Engineer: How does a small helical binder grip a site where aromatic rings lie among serines and charged side chains? It has to cover the greasy parts without stranding polar groups away from water. The target is a DUF952 domain-containing protein from Micromonosporaceae.

Target sequence: MLIYKILLPAEWAEFESAGRFDGSPFDHSSGFIHCSSRAQVGATALRFFAQEPALVVVALDAGLLGAAVRWEDTSDGGSFPHVYSALPRDAVVAVHHVPGASSVDDVLGRG

Starting minibinder, 85 residues: SRRKRRFRREMRRLFREFREAIKAGDKARAREIAERIEEALERARVKSELSRAIARTLAMVIEYGGEERSLELLEKYYRKFMRSV

The predicted pose of the binder on its target:
């Protein structure tokens, strides 16, 4: 099963270089890394990253993340995958370079 | 300058009102205030990267709630922004 993390391009560059992603500043303030399902990731990008000129969306193998993945409800409904560990590079199964939040669903496809 | 002092006073008021709205659970009010903050940031044009980080953090605090650590992050961005104006 795949889950998705929206990254700023500089965050992806650091993730790739370090071999792991420790979380954005907001992830640190939350105590876990915020991820999305395939159905959620497009809307999440539009909600929080609408002003970004470019994004990197990584697909992660939740099976490789194991028990660190917790599906937790938000106040607006829907269960979101939260990852209570760093993301290892080895869990990344695809890297999508996206020219803006509105292109996320098209770039990732319906597939 | 006088324009800069007025802008700083406005921003300080808006950030305080945002925190109060979040603590009151008033998401509609918080969204209104966040929009005003974003408009003021656009007018300032100081740093687009910092302005985008502030806007994103405001939206995330509204969506996920105002945990003290998330409000501290917003305060950190506010102080960084105010030093740049």
């Amino acid at each position: 099963m795949l889950i998705y993390k929206i990254l700023l391009p500089a965050e992806w560059a650091e993730f790739e270089s370090a071999g792991r992603f420790d979380g954005s500043p907001f992830d640190h303030s939350s105590g876990f890394i915020h991820c999305s399902s395939r159905a959620q990731v497009g809307a999440t990008a539009l909600r929080f990253f609408a002003q970004e000129p470019a994004l990197v969306v990584v697909a992660l193998d939740a099976g490789l993340l194991g028990a660190a993945v917790r599906w937790e409800d938000t106040s607006d409904g829907g269960s979101f995958p939260h990852v209570y560990s760093a993301l290892p590079r080895d869990a990344v199964v695809a890297v999508h370079h996206v020219p803006g939040a509105s292109s996320v669903d098209d770039v990732l496809g319906r597939g | 300058s006088r324009r800069k002092r007025r802008f700083r006073r406005e921003m300080r008021r808006l950030f305080r009102e945002f925190r109060e709205a979040i603590k009151a659970g008033d998401k509609a009010r918080a969204r209104e205030i966040a929009e005003r903050i974003e408009e003021a940031l656009e007018r300032a044009r100081v740093k687009s990267e910092l302005s985008r980080a502030i806007a994103r953090t405001l939206a995330m605090v509204i969506e996920y709630g105002g945990e003290e650590r998330s409000l501290e992050l917003l305060e950190k961005y506010y102080r960084k922004f105010m030093r740049s104006v």

Analyst: All structures and binding changes here come from a predictive model, not from bench measurements. Binder helix 3 lies across target F26, F48 and F49, with salt bridges to target R47 and E52, while helix 4 meets target P25, F26 and S29. Each mutant is compared with the template, the best design so far, and its swaps carry forward only if it improves on that.

Engineer: Binder K27 hydrogen-bonds to target S75, while binder E63 pairs with target R47, touches F48 and sits near the like-charged D76. What do K27S and E63W do?

Analyst: Predicted binding is about the same. S27 has no lasting contact, and W63 rests against target R47 and F48. Added packing and relief of charge repulsion may offset the lost polar bonds.

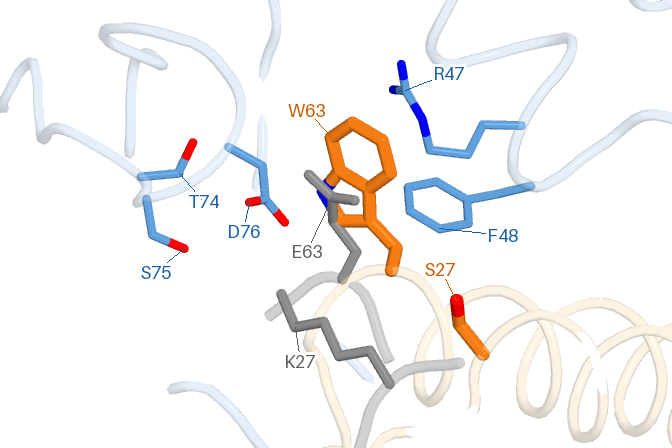
E63W and K27S near target R47, F48, S75 and D76, with old side chains gray, new ones orange and target residues blue. Only one of the repeated predictions is pictured each time, with dashes for its possible hydrogen bonds; a bond that most other predictions lack is treated as absent in the text.

Engineer: What about R52P with Y64F? Binder R52 touches target Q51 and forms a salt bridge with target E52; binder Y64 meets target F26, H34 and F48.

Analyst: This mutant is a far poorer predicted binder. F64 keeps those ring contacts and adds target T74, but P52 only grazes its neighbors. Proline removes the salt bridge and may distort helix 3, making it the likelier cause, though neither swap is isolated.

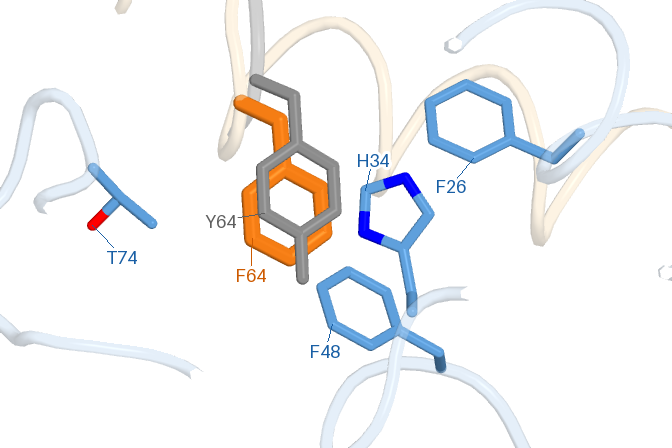
Y64F beside target F26, H34, F48 and T74.

Engineer: Binder R56 lies against target F48 and F49 and pairs with E52, and binder R69 touches target S29. How do R56Y and R69H fare?

Analyst: They are expected to hurt badly. The model cannot place the binder reliably, so new contacts are unknown. Tyrosine plausibly fails to replace arginine's combination of reach and positive charge.

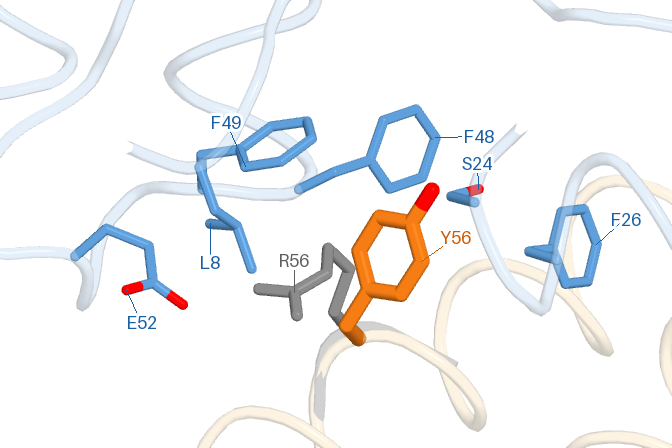
R56Y laid onto the template's pose, near target F48, F49 and E52.

Engineer: And A59Y with R69S, where the old residues touch target F48 and S29, respectively?

Analyst: The mutant is about as likely to bind, by the model. Y59 still meets target F48, and S69 hydrogen-bonds to the backbone of target S29. Both positions seem to allow changes in size.

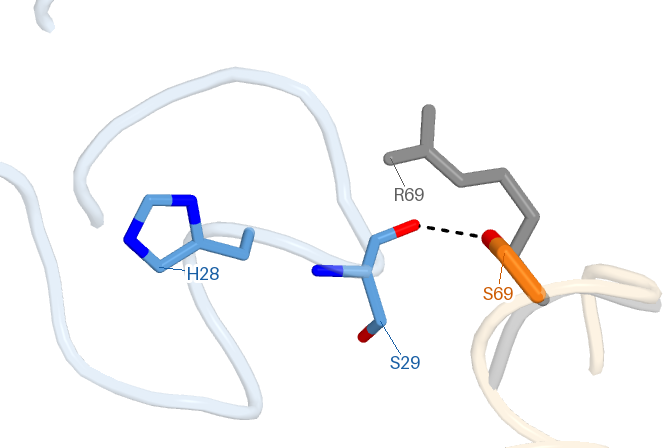
R69S beside target H28 and S29.

Engineer: Binder I54 has no regular target contact, while M60 touches target F26, F48 and F49. What happens with I54V and M60Q?

Analyst: That gives a better predicted binder, and both swaps enter the template. V54 stays off the interface; Q60 keeps target F26 and F48 but loses F49. The contacts don't explain the gain, and neither swap can be credited alone.

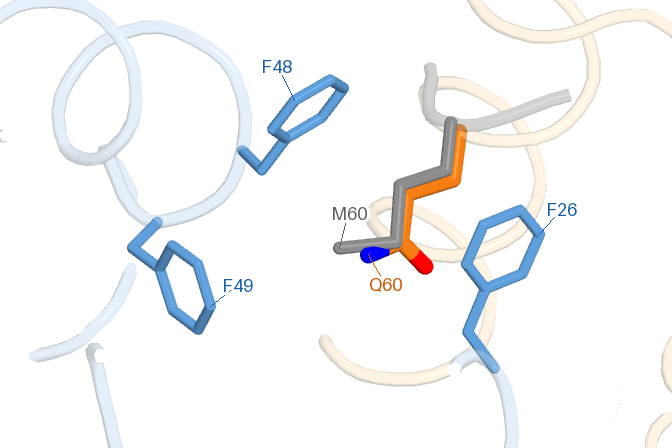
M60Q beside target F26, F48 and F49.

Engineer: In this template, binder E63 also has a backbone hydrogen bond with target S75, and binder L58 lacks a steady target partner. What of L58A and E63V?

Analyst: They are expected to hurt. V63 touches target R47 and F48 but loses the polar bonds, and A58 remains off the target. Valine may be too small to compensate as tryptophan might, or trimming L58 may loosen the binder's fold.

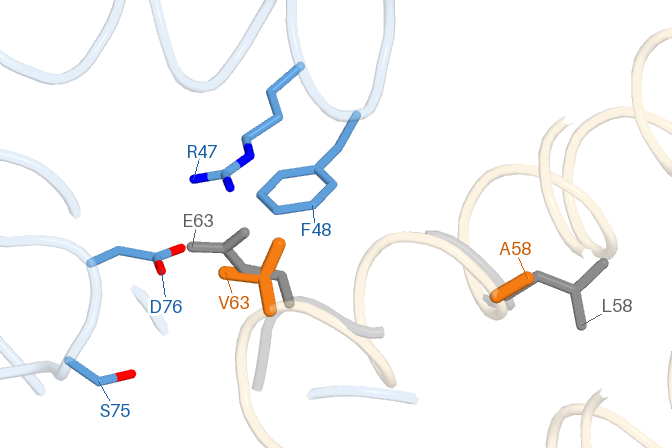
E63V and L58A, shown with target R47, F48, S75 and D76.

Engineer: Binder E67, in the loop before helix 4, brushes target S29 and S30, and binder S70 hydrogen-bonds to that S29. How about E67Y and S70E?

Analyst: The mutant is much less likely to bind, by the model. Y67 finds no stable contact, while E70 presses against target F26 and S29. A carboxylate partly shielded from water by that ring could be costly.

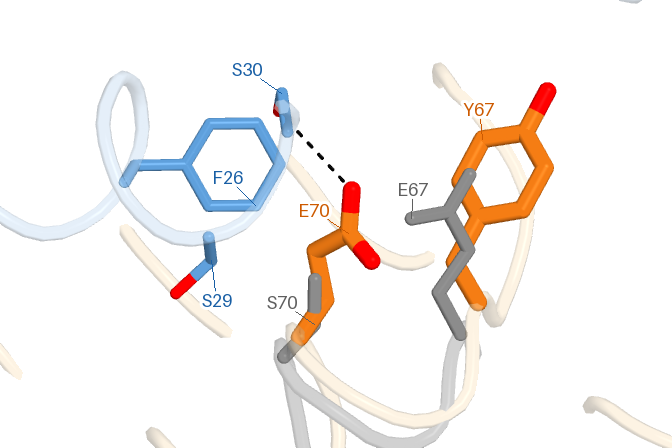
S70E and E67Y near target F26, S29 and S30.

Engineer: Suppose the swaps are A59K, facing target F48, and R69K, facing target S29?

Analyst: Predicted binding hardly changes. Each lysine keeps its predecessor's partner, probably through its hydrocarbon stem. Binder S70 loses its hydrogen bond to target S29, which suggests that bond is dispensable.

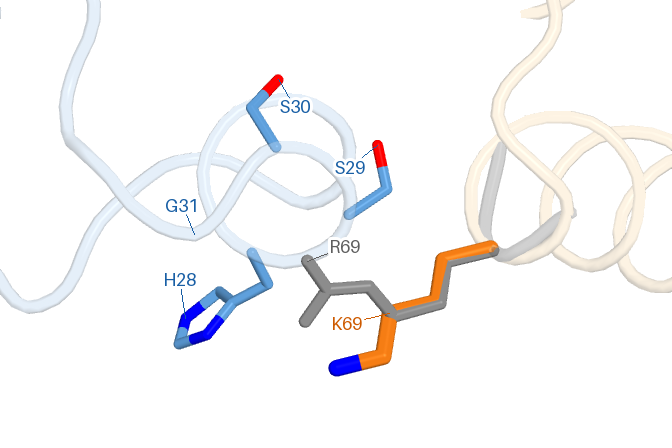
R69K beside target H28, S29, S30 and G31.

Engineer: Binder L73 nestles against target P25 and F26. What does L73F do together with E67L, at the loop position skimming target S29 and S30?

Analyst: The pair is expected to hurt greatly. No dependable binding arrangement emerges, so contacts offer no explanation. A rigid ring may fit poorly where leucine sits, but the greasier loop could also matter.

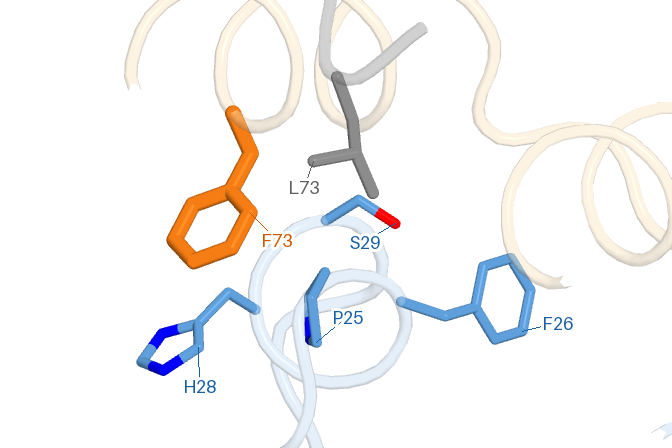
L73F with target P25, F26, H28 and S29.

Engineer: And K27N with L73I? The template's K27 only grazes target S75, while its L73 covers target P25 and F26.

Analyst: It is a much poorer predicted binder. N27 has no steady partner, and I73 leaves target P25, touching F26, S29 and S30. Binder R69 and S70 lose target S29, and binder R56 loses a contact with target L8. Isoleucine branches nearer the backbone than leucine, which may shift how the helix seats.

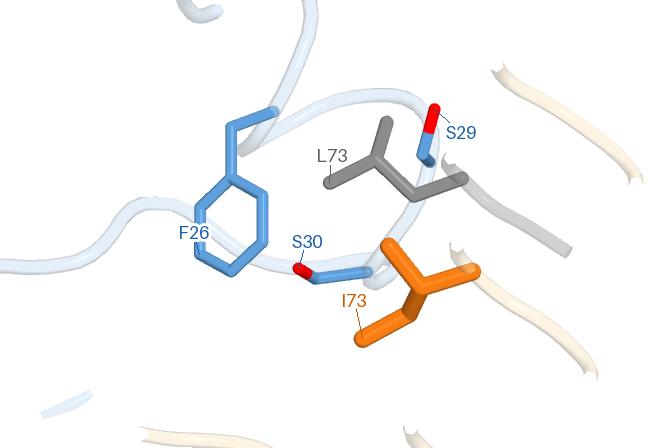
L73I near target F26, S29 and S30, with the old binder laid onto the new pose.

Engineer: So binder R56 spans target L8, F48 and F49 while pairing with E52. What about R56L, plus R69N at the contact with target S29?

Analyst: The mutant is far less likely to bind, by the model, and its placement is uncertain. Since position 69 tolerates serine and lysine, suspicion falls on losing R56. Leucine, like tyrosine, cannot form its salt bridge.

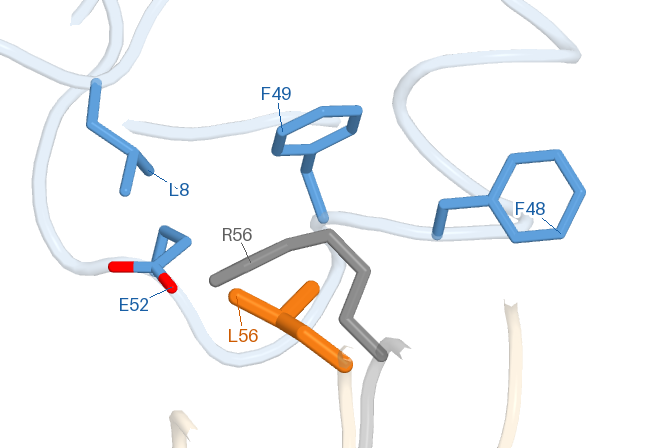
R56L laid onto the template's pose, near target L8, F48, F49 and E52.

Engineer: S70W and L73S change the hydrogen bond partner of target S29 and the leucine on target P25 and F26. What follows?

Analyst: They are expected to hurt severely, and the model settles on no trustworthy complex. Tryptophan may crowd the target loop, while serine would leave its nonpolar surface uncovered.

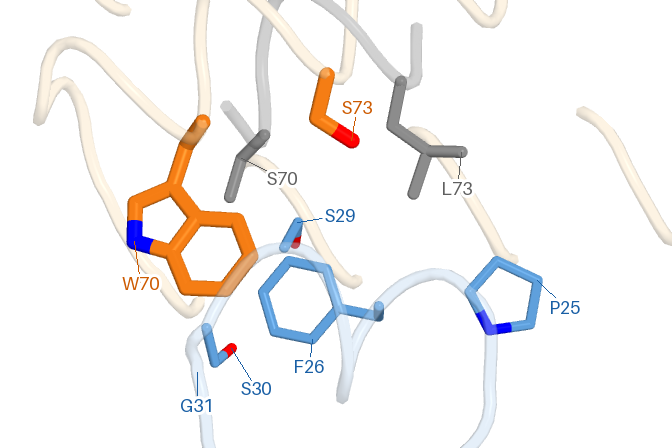
S70W and L73S laid onto the template's pose, near target P25, F26 and S29.

Engineer: What about R69K and L73M? The arginine meets target S29, and the leucine target P25 and F26.

Analyst: This is a far poorer predicted binder. K69 retains target S29, but M73 keeps only target P25. Because R69K is tolerated alongside A59K, methionine's lost contact with target F26 is the likelier problem.

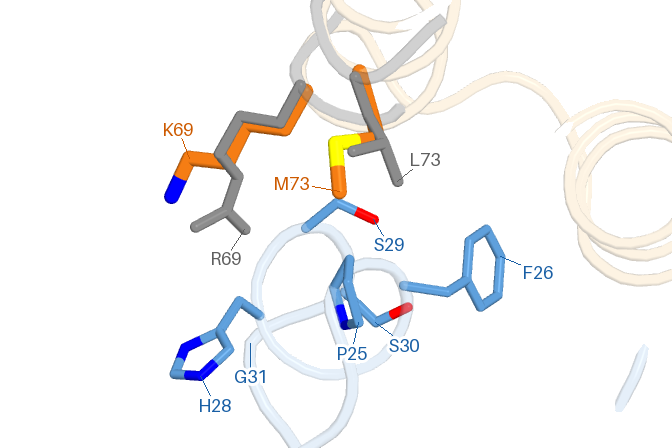
L73M and R69K near target P25, F26 and S29.

Engineer: Binder Y64 sits among target F26, H34 and F48, and binder S70 bonds to target S29. How do Y64I and S70W turn out?

Analyst: The mutant is much less likely to bind, by the model, with no reliable geometry to inspect. Losing the aromatic ring could matter, but both mutants carrying S70W fare badly, so the cause stays open.

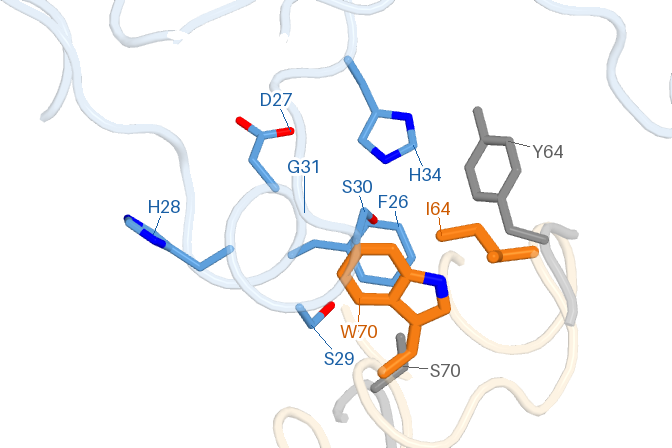
Y64I and S70W laid onto the template's pose, near target F26, S29 and H34.

Engineer: Binder A55 just reaches target Q51. What comes of A55F with L73Y, at the contact with target P25 and F26?

Analyst: They are expected to hurt. F55 lies against target A50 and Q51, and Y73 adds target S29 to leucine's partners. However, binder R56 and Y64 both lose target F48, so the added bulk may disturb the central packing.

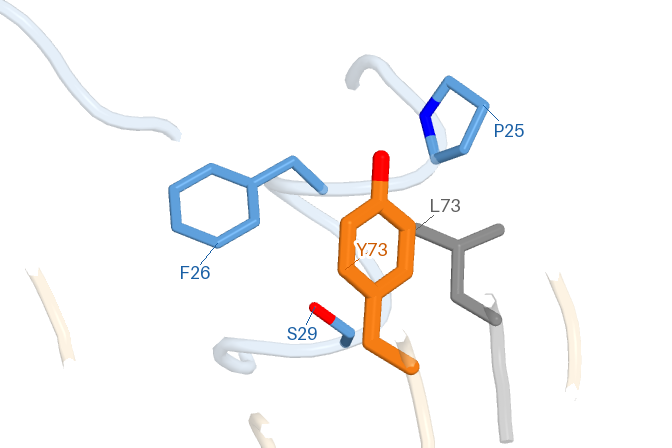
L73Y beside target P25, F26 and S29.

Engineer: And R69E with L73F, again replacing the residues on target S29 and on target P25 and F26?

Analyst: That is a much poorer predicted binder. F73 touches all three, but E69 scarcely reaches target S29, and binder S70 loses its hydrogen bond. The charge reversal may contribute, though the result also fits a preference for leucine's shape at 73.

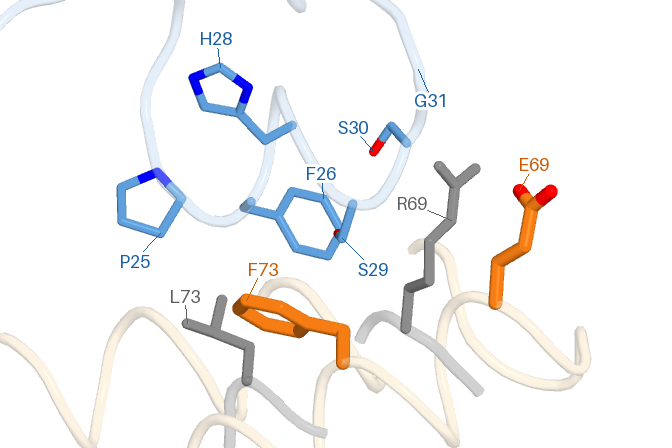
L73F and R69E near target P25, F26 and S29.

Engineer: Binder E63 engages target R47, F48 and S75, close to D76. What does E63H do with R69H, at the contact with target S29?

Analyst: The mutant is far less likely to bind, by the model. H63 touches target R47 and F48 and hydrogen-bonds to D76; H69 meets target F26, S29 and S30. These additions apparently cannot make up for losses that include the salt bridge and binder Y64's contact with target F48.

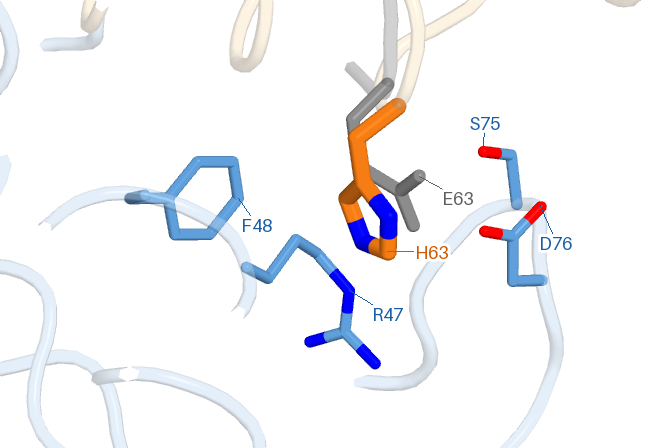
E63H beside target R47, F48, S75 and D76.

Engineer: How about E63D and E67Q? One glutamate pairs with target R47, and the other brushes target S29 and S30.

Analyst: They are expected to hurt greatly. D63 keeps the salt bridge and target F48, but loses the bond with target S75 and remains near D76. Q67 has no persistent contact. Charge alone may be insufficient without glutamate's reach, although the loop swap could share responsibility.

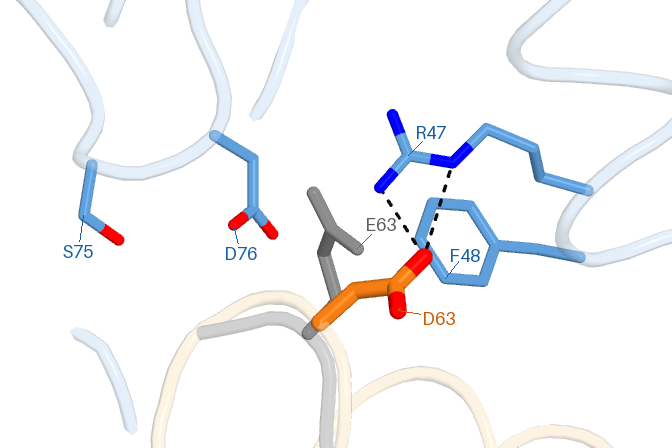
E63D beside target R47, F48, S75 and D76.

Engineer: What of A59L and E67N, where alanine rests on target F48 and glutamate skims target S29 and S30?

Analyst: The mutant is more likely to bind, by the model, and becomes the template. L59 lies against target F48, N67 grazes target S29, and binder S70 loses its hydrogen bond. Leucine may cover the ring more snugly than alanine, tyrosine or lysine, or asparagine may suit the loop's turn. Their effects cannot be separated.

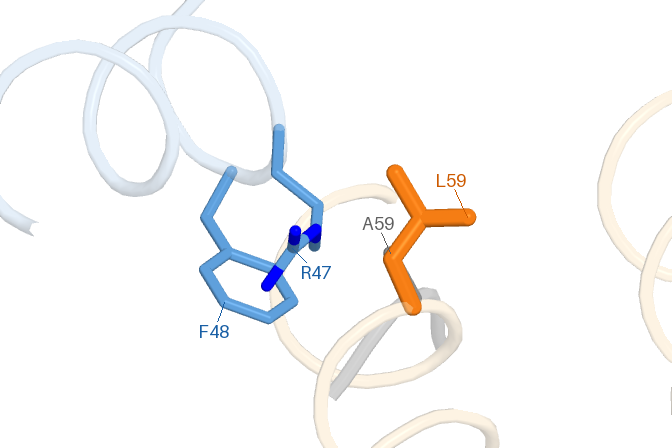
A59L beside target R47 and F48.

Engineer: Which design is best overall?

Analyst: That one, carrying I54V, A59L, M60Q and E67N. It is a better predicted binder than the start, with a confidently modelled interface.

Its sequence: SRRKRRFRREMRRLFREFREAIKAGDKARAREIAERIEEALERARVKSELSRAVARTLLQVIEYGGNERSLELLEKYYRKFMRSV

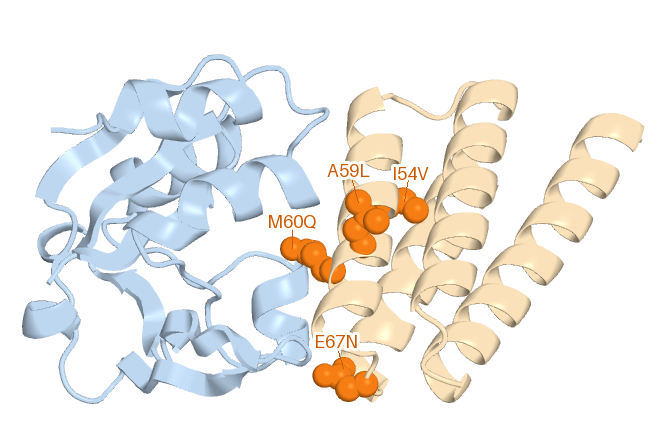
The whole final complex, with the target pale blue, the binder pale orange and side chains that differ from the start as orange spheres.

Engineer: What does this target want from a binder?

Analyst: The predictions favor covering target F26 and F48, with salt bridges alongside, though paired swaps make each position's role an inference. On helix 3, they favor arginines at 52 and 56 for target E52, leucine at 59 and glutamine at 60 against target F48, and an aromatic ring at 64. Glutamate suits 63, opposite target R47, although tryptophan is tolerated in the starting design.

On helix 4, they favor leucine at 73 against target P25 and F26, since every mutant replacing it is a poorer predicted binder. Position 69 accepts arginine, lysine or serine, 70 seems best kept small, and asparagine fits the loop at 67. They argue against proline at binder position 52, removing R56, and adding bulk at the edges at the expense of packing on the target's central rings.